The chemical problem at this site was to cover a largely helical surface where greasy side chains lie among polar and charged ones, without burying a charge that had no partner. The target was the NIF system FeS cluster assembly NifU N-terminal domain-containing protein of Pediococcus stilesii, and the binder was a nanobody. All structures and binding effects here are computed estimates, and none has been tested by experiment.

Target sequence: MLESYTHQVELRNVECGDSFQVFALVEERQIKKISFVGEGCIISKASASMMIDSIHGTKIENIQKQVENFQNMILNKPFDENSLGDLVAFKSLNQFPTRVRCGMLPWHALIQILEEINE

Starting nanobody: QVQLVESGGGLVQAGGSLRLSCAASRRKFFFEQMAWFRQAPGKEREFVAKIDVLSGSTTYGDSVKGRFTISRDNAEYLVYLQMDSLKPEDTAVYYCAADYVRSDGYSEGDFKYWGQGTQVTVSS

Predicted complex (target, then binder):
């Protein structure tokens, strides 16, 4: 848990039992730090870790594009495979709604933080 | 901030039909659950219908079962409420609601995002 944060989101996935608090430090329209606290399954923890690595050091506009890209992959829409990199490993979840929710949970938290930052 | 926009409301005679739609005003992010609520004058907002976007599972309030159908167009990020066999008691402002994360409930608190509402009036 961050000692100093500007944004907090609480999320719960009832089907896999995940319960997270997400804390983000946002400065100058950039996410400087982000952390997850709580309980989660292996899928949601892996997704959160890889999501953070994917967006680290990027501007909000690029983070928004990456969120759309990941979402498109999960929904079987056209997506940029090179931009996602190792995240492409999550594509197989799209056959299992419960696993999709676990994989998407950290991304939904990021989306809510982005909504709160937005203009 | 995401804003939901309802359309399709209006005046209809009892026994008639209407189809409401709801769209997000910005961003193409999908919601895991979407719902319709309604509020008649002087009454509290009540649950009408909910759809689980990923599974397609639906839940309906008792007063509308068999007459209303909630559905979604995932390609266009739209949700619909088909209302058949309308009764004067269905007169209300209808609100679209959504949340990025699915929950088991169908209370107002289960949904973070709301529209401004569209009026449906059913004349006898």
């Amino acid at each position: 848990m961050l000692e100093s944060y500007t944004h907090q989101v609480e999320l719960r996935n009832v089907e896999c039992g995940d319960s997270f608090q997400v804390f983000a430090l946002v400065e100058e329209r950039q996410i400087k730090k982000i952390s997850f606290v709580g309980e989660g399954c292996i899928i949601s923890k892996a997704s959160a870790s890889m999501m953070i690595d994917s967006i680290h050091g990027t501007k909000i506009e690029n983070i928004q594009k990456q969120v759309e890209n990941f979402q498109n992959m999960i929904l079987n829409k056209p997506f940029d495979e090179n931009s996602l990199g190792d995240l492409v490993a999550f594509k197989s979840l799209n056959q299992f709604p419960t696993r999709v929710r676990c994989g998407m949970l950290p991304w939904h938290a990021l989306i809510q933080i982005l909504e709160e930052i937005n203009e | 901030q995401v804003q939901l926009v309802e359309s399709g409301g209006g005046l209809v005679q009892a026994g008639g039909s209407l189809r409401l739609s709801c769209a997000a005003s910005r961003r193409k992010f999908f919601f895991e659950q979407m719902a319709w609520f309604r509020q008649a004058p002087g009454k509290e907002r009540e649950f009408v219908a909910k759809i689980d976007v990923l599974s397609g599972s639906t839940t309906y309030g008792d007063s509308v079962k068999g007459r209303f159908t909630i559905s979604r167009d995932n390609a266009e990020y739209l949700v619909y409420l088909q209302m058949d066999s309308l009764k004067p008691e269905d007169t209300a402002v209808y609100y679209c609601a959504a949340d990025y994360v699915r929950s088991d409930g169908y209370s107002e608190g289960d949904f973070k995002y709301w529209g401004q509402g569209t009026q449906v009036t059913v004349s006898s």

Numbering runs sequentially along each chain and follows no antibody scheme. Every mutation was in the binder, and each mutant was made from and compared with the working design, the best one up to that point.

The first mutant changed F to I at position 30 and E to W at position 32, both in CDR1. F30 had packed against target Q71, L75, M104 and H108, while E32 made a salt bridge to target R101 and a hydrogen bond to H108. Predicted affinity fell sharply, and the mutant could not be placed reliably. Trading a paired carboxylate for a bulky indole was a plausible cause, although the two mutations were not separated here.

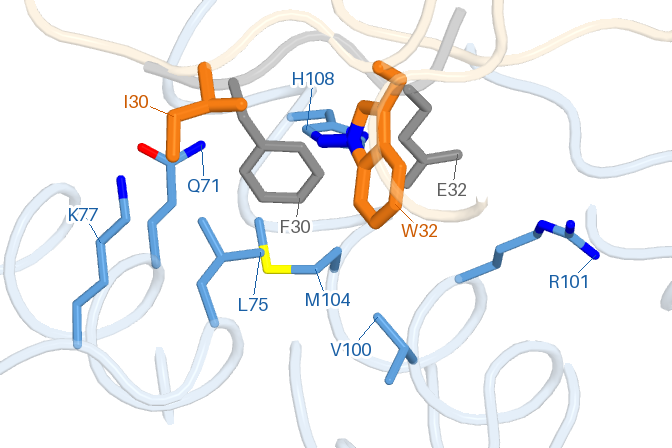
Binder E to W at position 32 and F to I at position 30 near target Q71, R101 and H108, with old side chains gray, new ones orange and target residues blue. Only one of the repeated predictions is pictured each time, with dashes for its possible hydrogen bonds; the discussion ignores those that don't recur across predictions.

Next came R to G at position 27, F to Y at position 29 and, in CDR2, D to E at position 52. R27 had paired with target E115, F29 lay against V67, E68 and I111, and D52 bridged to R101. The modeled grip neither tightened nor loosened appreciably. G27 lost contact, Y29 packed against target V67, Q71 and I111, and E52 kept the bridge, although binder E32 lost its own. Gains and losses may have canceled, and the starting design stayed.

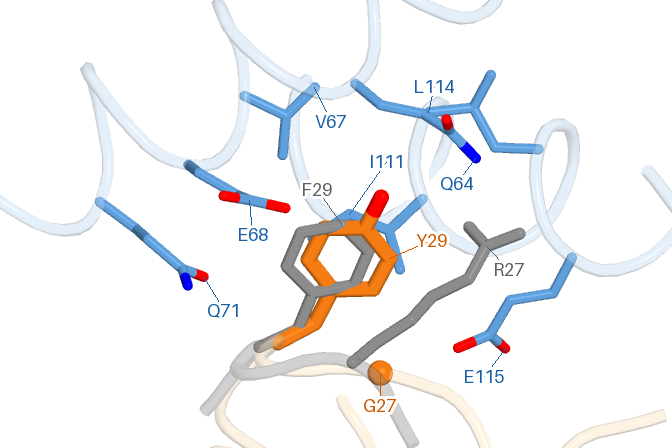
F to Y at position 29 and R to G at position 27, with target V67, I111 and E115.

L to Y at position 54 replaced a CDR2 leucine resting on target V100 and R101. Computed binding was diminished. The tyrosine reached target I74, L75, M104 and H108, but binder F30 lost M104 and H108, and binder K28 lost its backbone hydrogen bond to Q71. The ring seemed to compete with CDR1 for the same surface.

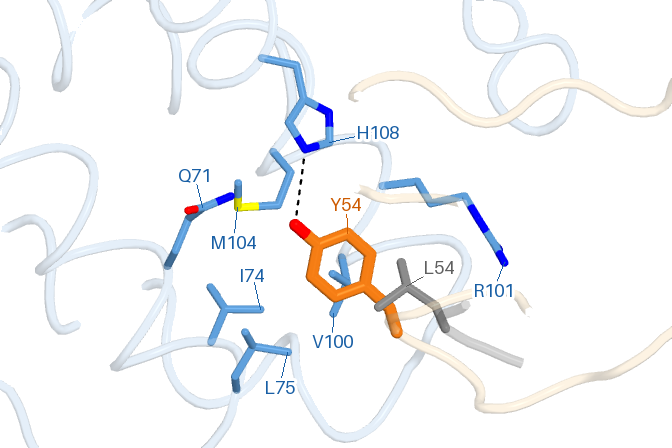
L to Y at position 54, with target L75, V100, M104 and H108.

Another mutant paired F to Y at position 29 with Y to L at position 100, in CDR3. F29 had touched target V67, E68 and I111, and Y100 had packed against H108, I111 and Q112 while hydrogen bonding to E115. The pair improved predicted affinity and entered the working design. Y29 now hydrogen bonded to target Q64 and E115, and L100 kept the packing on H108 and I111 and a backbone bond to H108. Perhaps the smaller leucine let Y29 take over E115, but neither mutation was tested alone.

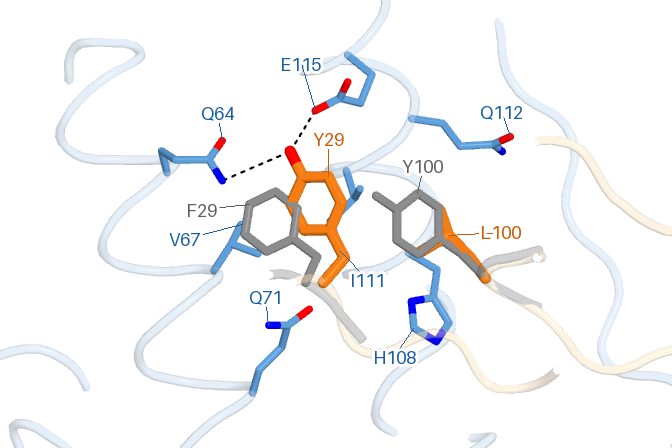
F to Y at position 29 and Y to L at position 100, with target Q64, H108, I111 and E115.

Y to L at position 29, L to Y at position 100 and Y to D at position 113 followed. Y29 had bonded to target Q64 and E115, L100 sat on H108 and I111, and Y113 only grazed Q112 and E115. The set was predicted to be strongly detrimental. L29 hardly reached the target, Y100 regained Q112 but not its bond to E115, and D113 made no lasting contact. Leaving target E115 without either tyrosine partner may have contributed.

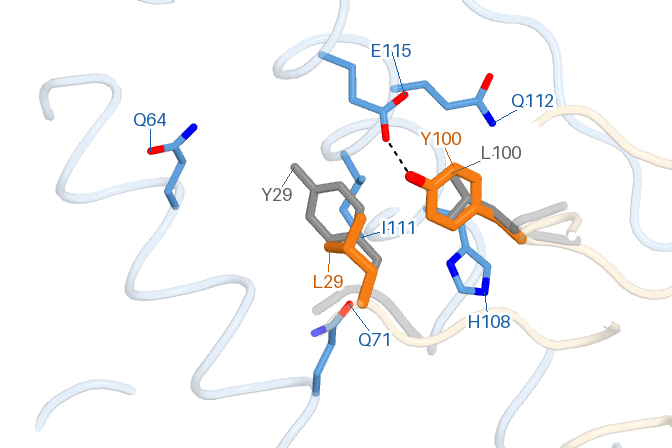
L to Y at position 100 and Y to L at position 29, with target H108, I111, Q112 and E115.

The next mutant carried L to I at position 54, R to F at position 102 and G to E at position 109. L54 had touched target V100 and R101, R102 paired with E15 while sitting near the like charge of R101, and G109 was off the interface. Estimated affinity roughly matched the working design, which was retained. I54 added target P97, F102 packed against E15 and R101, and E109 stayed clear. Losing a salt bridge may have been offset by losing a repulsion.

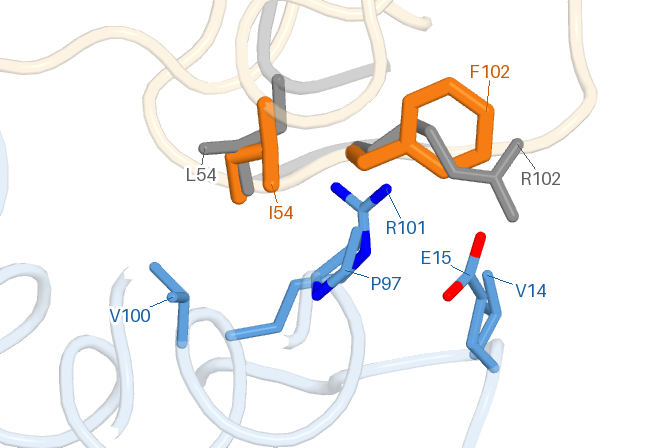
L to I at position 54 and R to F at position 102, with target E15, P97, V100 and R101.

D to Q at position 52 altered the aspartate that bridged to target R101 while lying close to E15. The predicted grip loosened greatly, and no dependable binding mode emerged. Since glutamate had been tolerated and glutamine is nearly the same shape, the negative charge appeared to matter, despite the acidic neighbor.

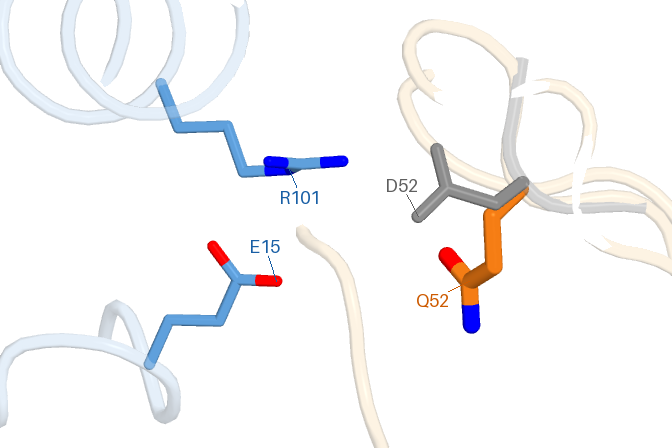
D to Q at position 52, with target E15 and R101.

F to I at position 30 was then made alone, where the phenylalanine packed against target Q71, L75 and M104. Modeled binding was enhanced, and the mutation was carried forward. I30 kept those contacts and the backbone bond to Q71, and added I74, while binder L54 reached M104 and S55 reached P97. The compact, branched side chain probably let both loops settle closer. This also cast suspicion on W32 in the first mutant, though the background had changed.

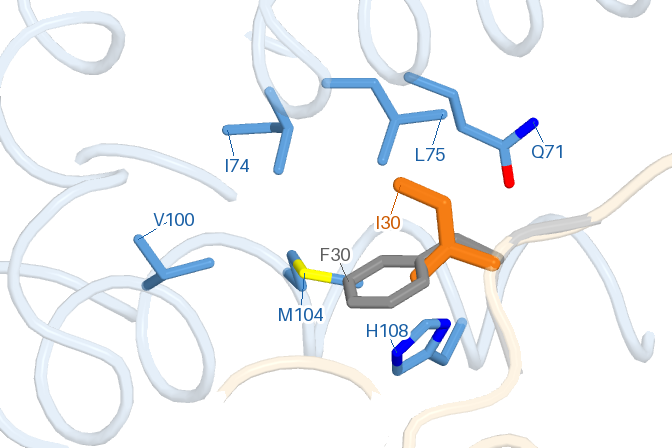
F to I at position 30, with target Q71, I74, L75 and M104.

L to I at position 54 and G to E at position 109 were tried again. L54 now lay against target R101 and M104, and G109 still had no steady partner. This left predicted affinity about as it was, and neither was kept. I54 also reached target P97 and V100, while E109 remained out of contact. Either aliphatic isomer apparently suited position 54.

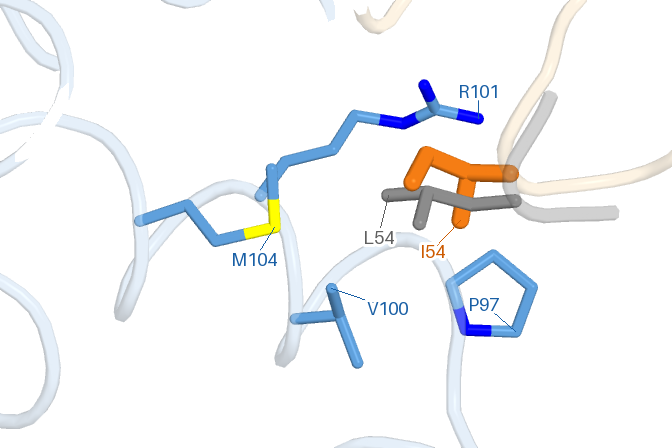
L to I at position 54, with target P97, V100, R101 and M104.

D to N at position 52 came with S to F at position 103. D52 had paired with target R101, and S103 just brushed V14. The combination was computed to be highly detrimental, and its placement was uncertain. F103 may have contributed, but the result again fitted a need for an acid at position 52.

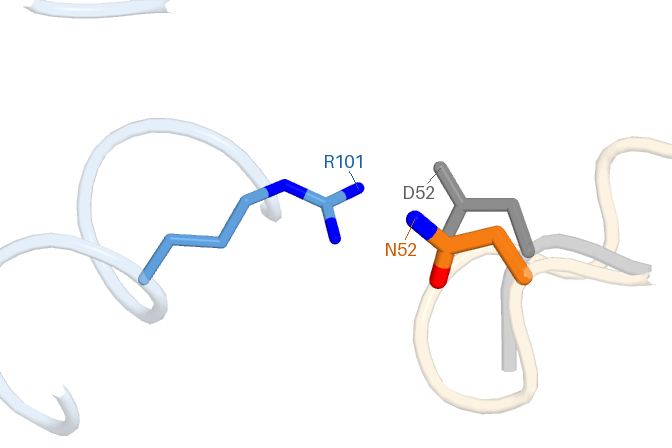
D to N at position 52 beside target R101, with the mutant laid onto the earlier design's pose.

A further mutant combined V to T at position 53, R to F at position 102 and Y to V at position 113. Only R102 had steady contacts, packing against target E15 and R101 and forming a salt bridge with the former. Predicted affinity increased, and all three joined the working design. F102 kept the packing without placing a positive charge beside R101, while T53 and V113 stayed off the target. Relief of repulsion was plausible, but F102 had appeared in a neutral mutant too, so indirect effects of the other two could not be excluded.

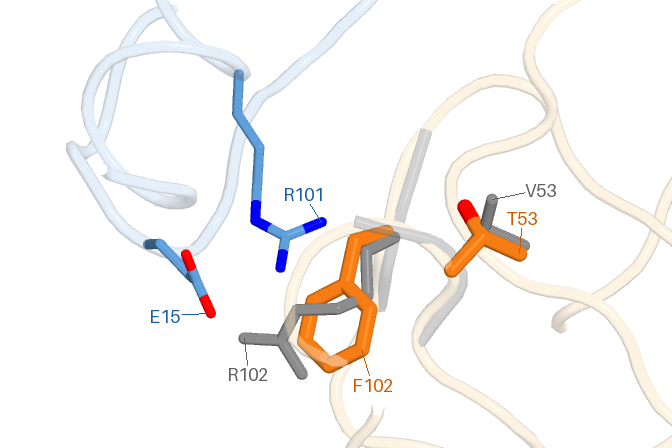
R to F at position 102 and V to T at position 53, with target E15 and R101.

Y to R at position 29 was paired with S to I at position 103. Y29 had packed against target V67, I111 and E115 and hydrogen bonded to E115, while S103 skimmed V14. The modeled grip loosened. R29 gained a salt bridge to target E115 and a hydrogen bond to Q64 but lost V67. I103 found no partner, and binder V101 came away from L105 and H108. The new ion pair apparently did not repay the lost packing.

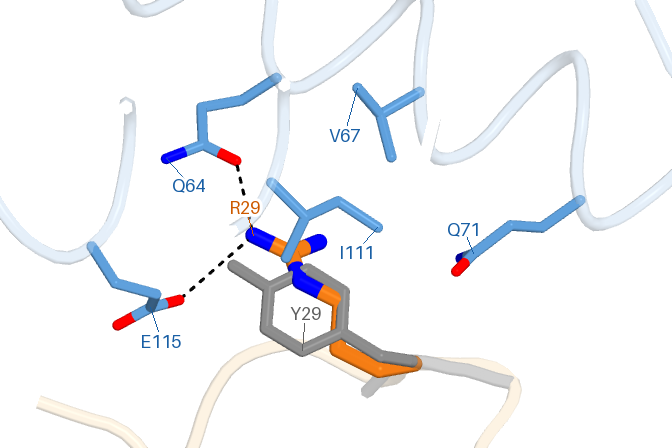
Y to R at position 29, with target Q64, V67, I111 and E115.

D to G at position 52 and F to R at position 102 changed the two residues that met target R101 near E15, one by salt bridge and the other by packing. Predicted binding was greatly diminished, with no trustworthy pose. Earlier working designs had accommodated R102, so losing the carboxylate was the likelier cause.

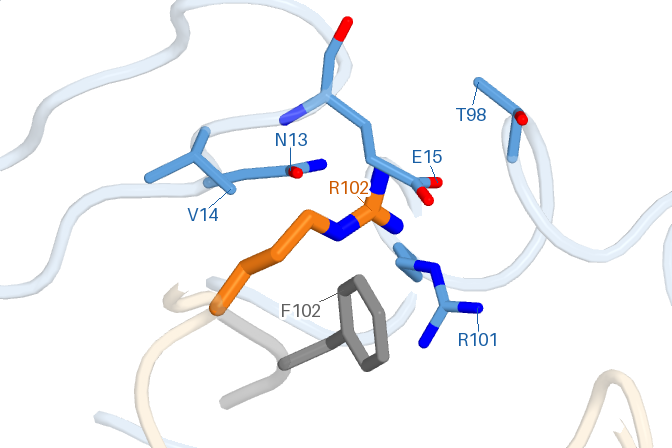
F to R at position 102 near target E15 and R101, with the mutant laid onto the earlier design's pose.

F to L at position 102 replaced the ring lying against target E15 and R101. It left computed affinity essentially unchanged, and the phenylalanine stayed. L102 touched only E15, suggesting that an aromatic contact with R101 was dispensable.

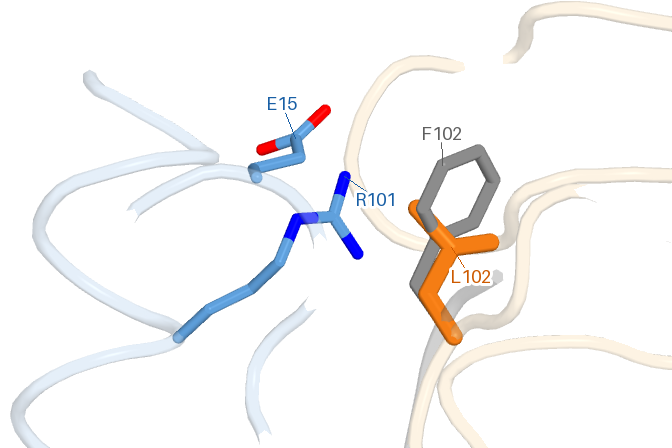
F to L at position 102, with target E15 and R101.

Y to F at position 29, L to Y at position 54 and S to L at position 55 were made together. Y29 had hydrogen bonded to target E115, L54 covered V100 and R101, and S55 touched P97. These were predicted to be very detrimental, and the complex could not be modeled with confidence. Y54 had already fared poorly alone, but the missing hydroxyl and the larger L55 could also have mattered.

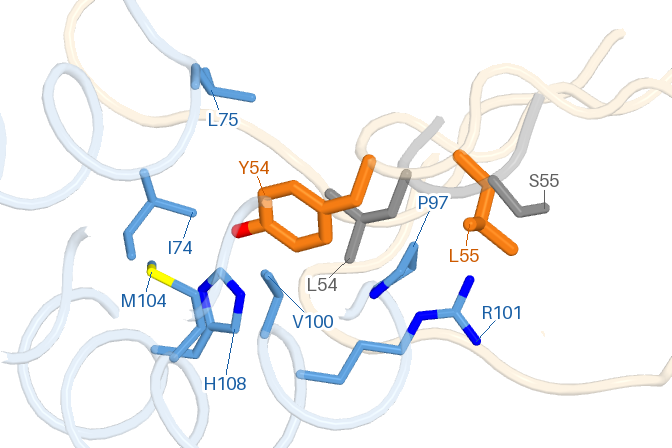
L to Y at position 54 and S to L at position 55, with target P97, V100, R101 and M104.

Y to G at position 29 removed the side chain spanning target V67, I111 and E115. Expected affinity dropped steeply. G29 merely grazed target Q71, and binder K28 lost its backbone bond to that residue. The ring seemed both to cover the hydrophobic patch and to hold CDR1 in place.

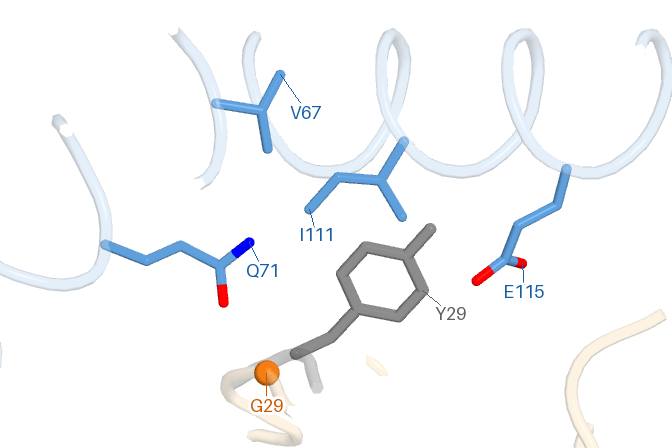
Y to G at position 29, with target V67, Q71, I111 and E115.

R to L at position 26, S to P at position 55 and L to F at position 100 were also combined. R26 had no steady contact, S55 touched target P97, and L100 lay against H108 and I111. The predicted grip loosened markedly. The new residues kept the same partners, so their own contacts did not explain the result. Elsewhere, binder V101 lost target L11 and L54 lost its packing on R101, hinting at shifted loops.

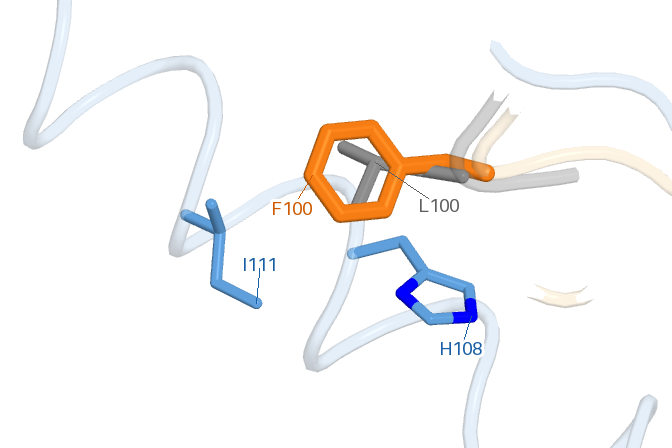
L to F at position 100, with target H108 and I111.

The best design overall carried F to Y at position 29, F to I at 30, V to T at 53, Y to L at 100, R to F at 102 and Y to V at 113. It was predicted to bind far better than the start, with a confidently modeled interface.

Final nanobody: QVQLVESGGGLVQAGGSLRLSCAASRRKYIFEQMAWFRQAPGKEREFVAKIDTLSGSTTYGDSVKGRFTISRDNAEYLVYLQMDSLKPEDTAVYYCAADLVFSDGYSEGDFKVWGQGTQVTVSS

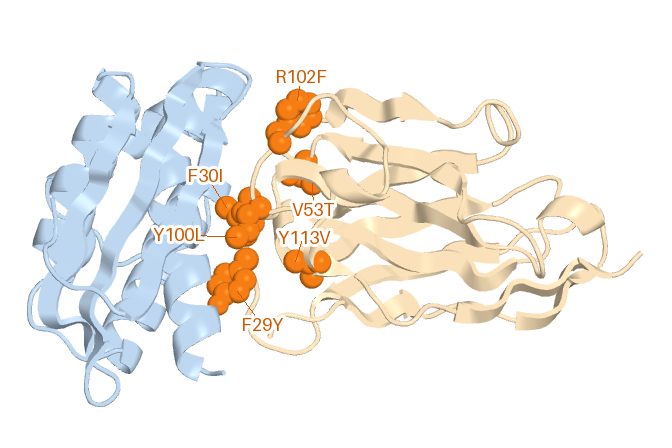
The whole final complex, with the target pale blue, the binder pale orange and side chains that differ from the start as orange spheres.

The predictions favored acids at binder positions 52 and 32 facing target R101, with firmer evidence for 52. They favored tyrosine at 29, covering target V67 and I111 and bonding to E115, and isoleucine at 30 against I74, L75 and M104, with the CDR1 backbone bonded to Q71. Leucine or isoleucine suited position 54, leucine at 100 and valine at 101 packed around target H108, and phenylalanine or leucine served at 102 beside E15. The changes to avoid, on these models, were neutralizing position 52, losing the ring at 29 and crowding 54 with tyrosine. Larger residues at 32, 55 and 103 were also suspect, though each was tried only alongside other mutations.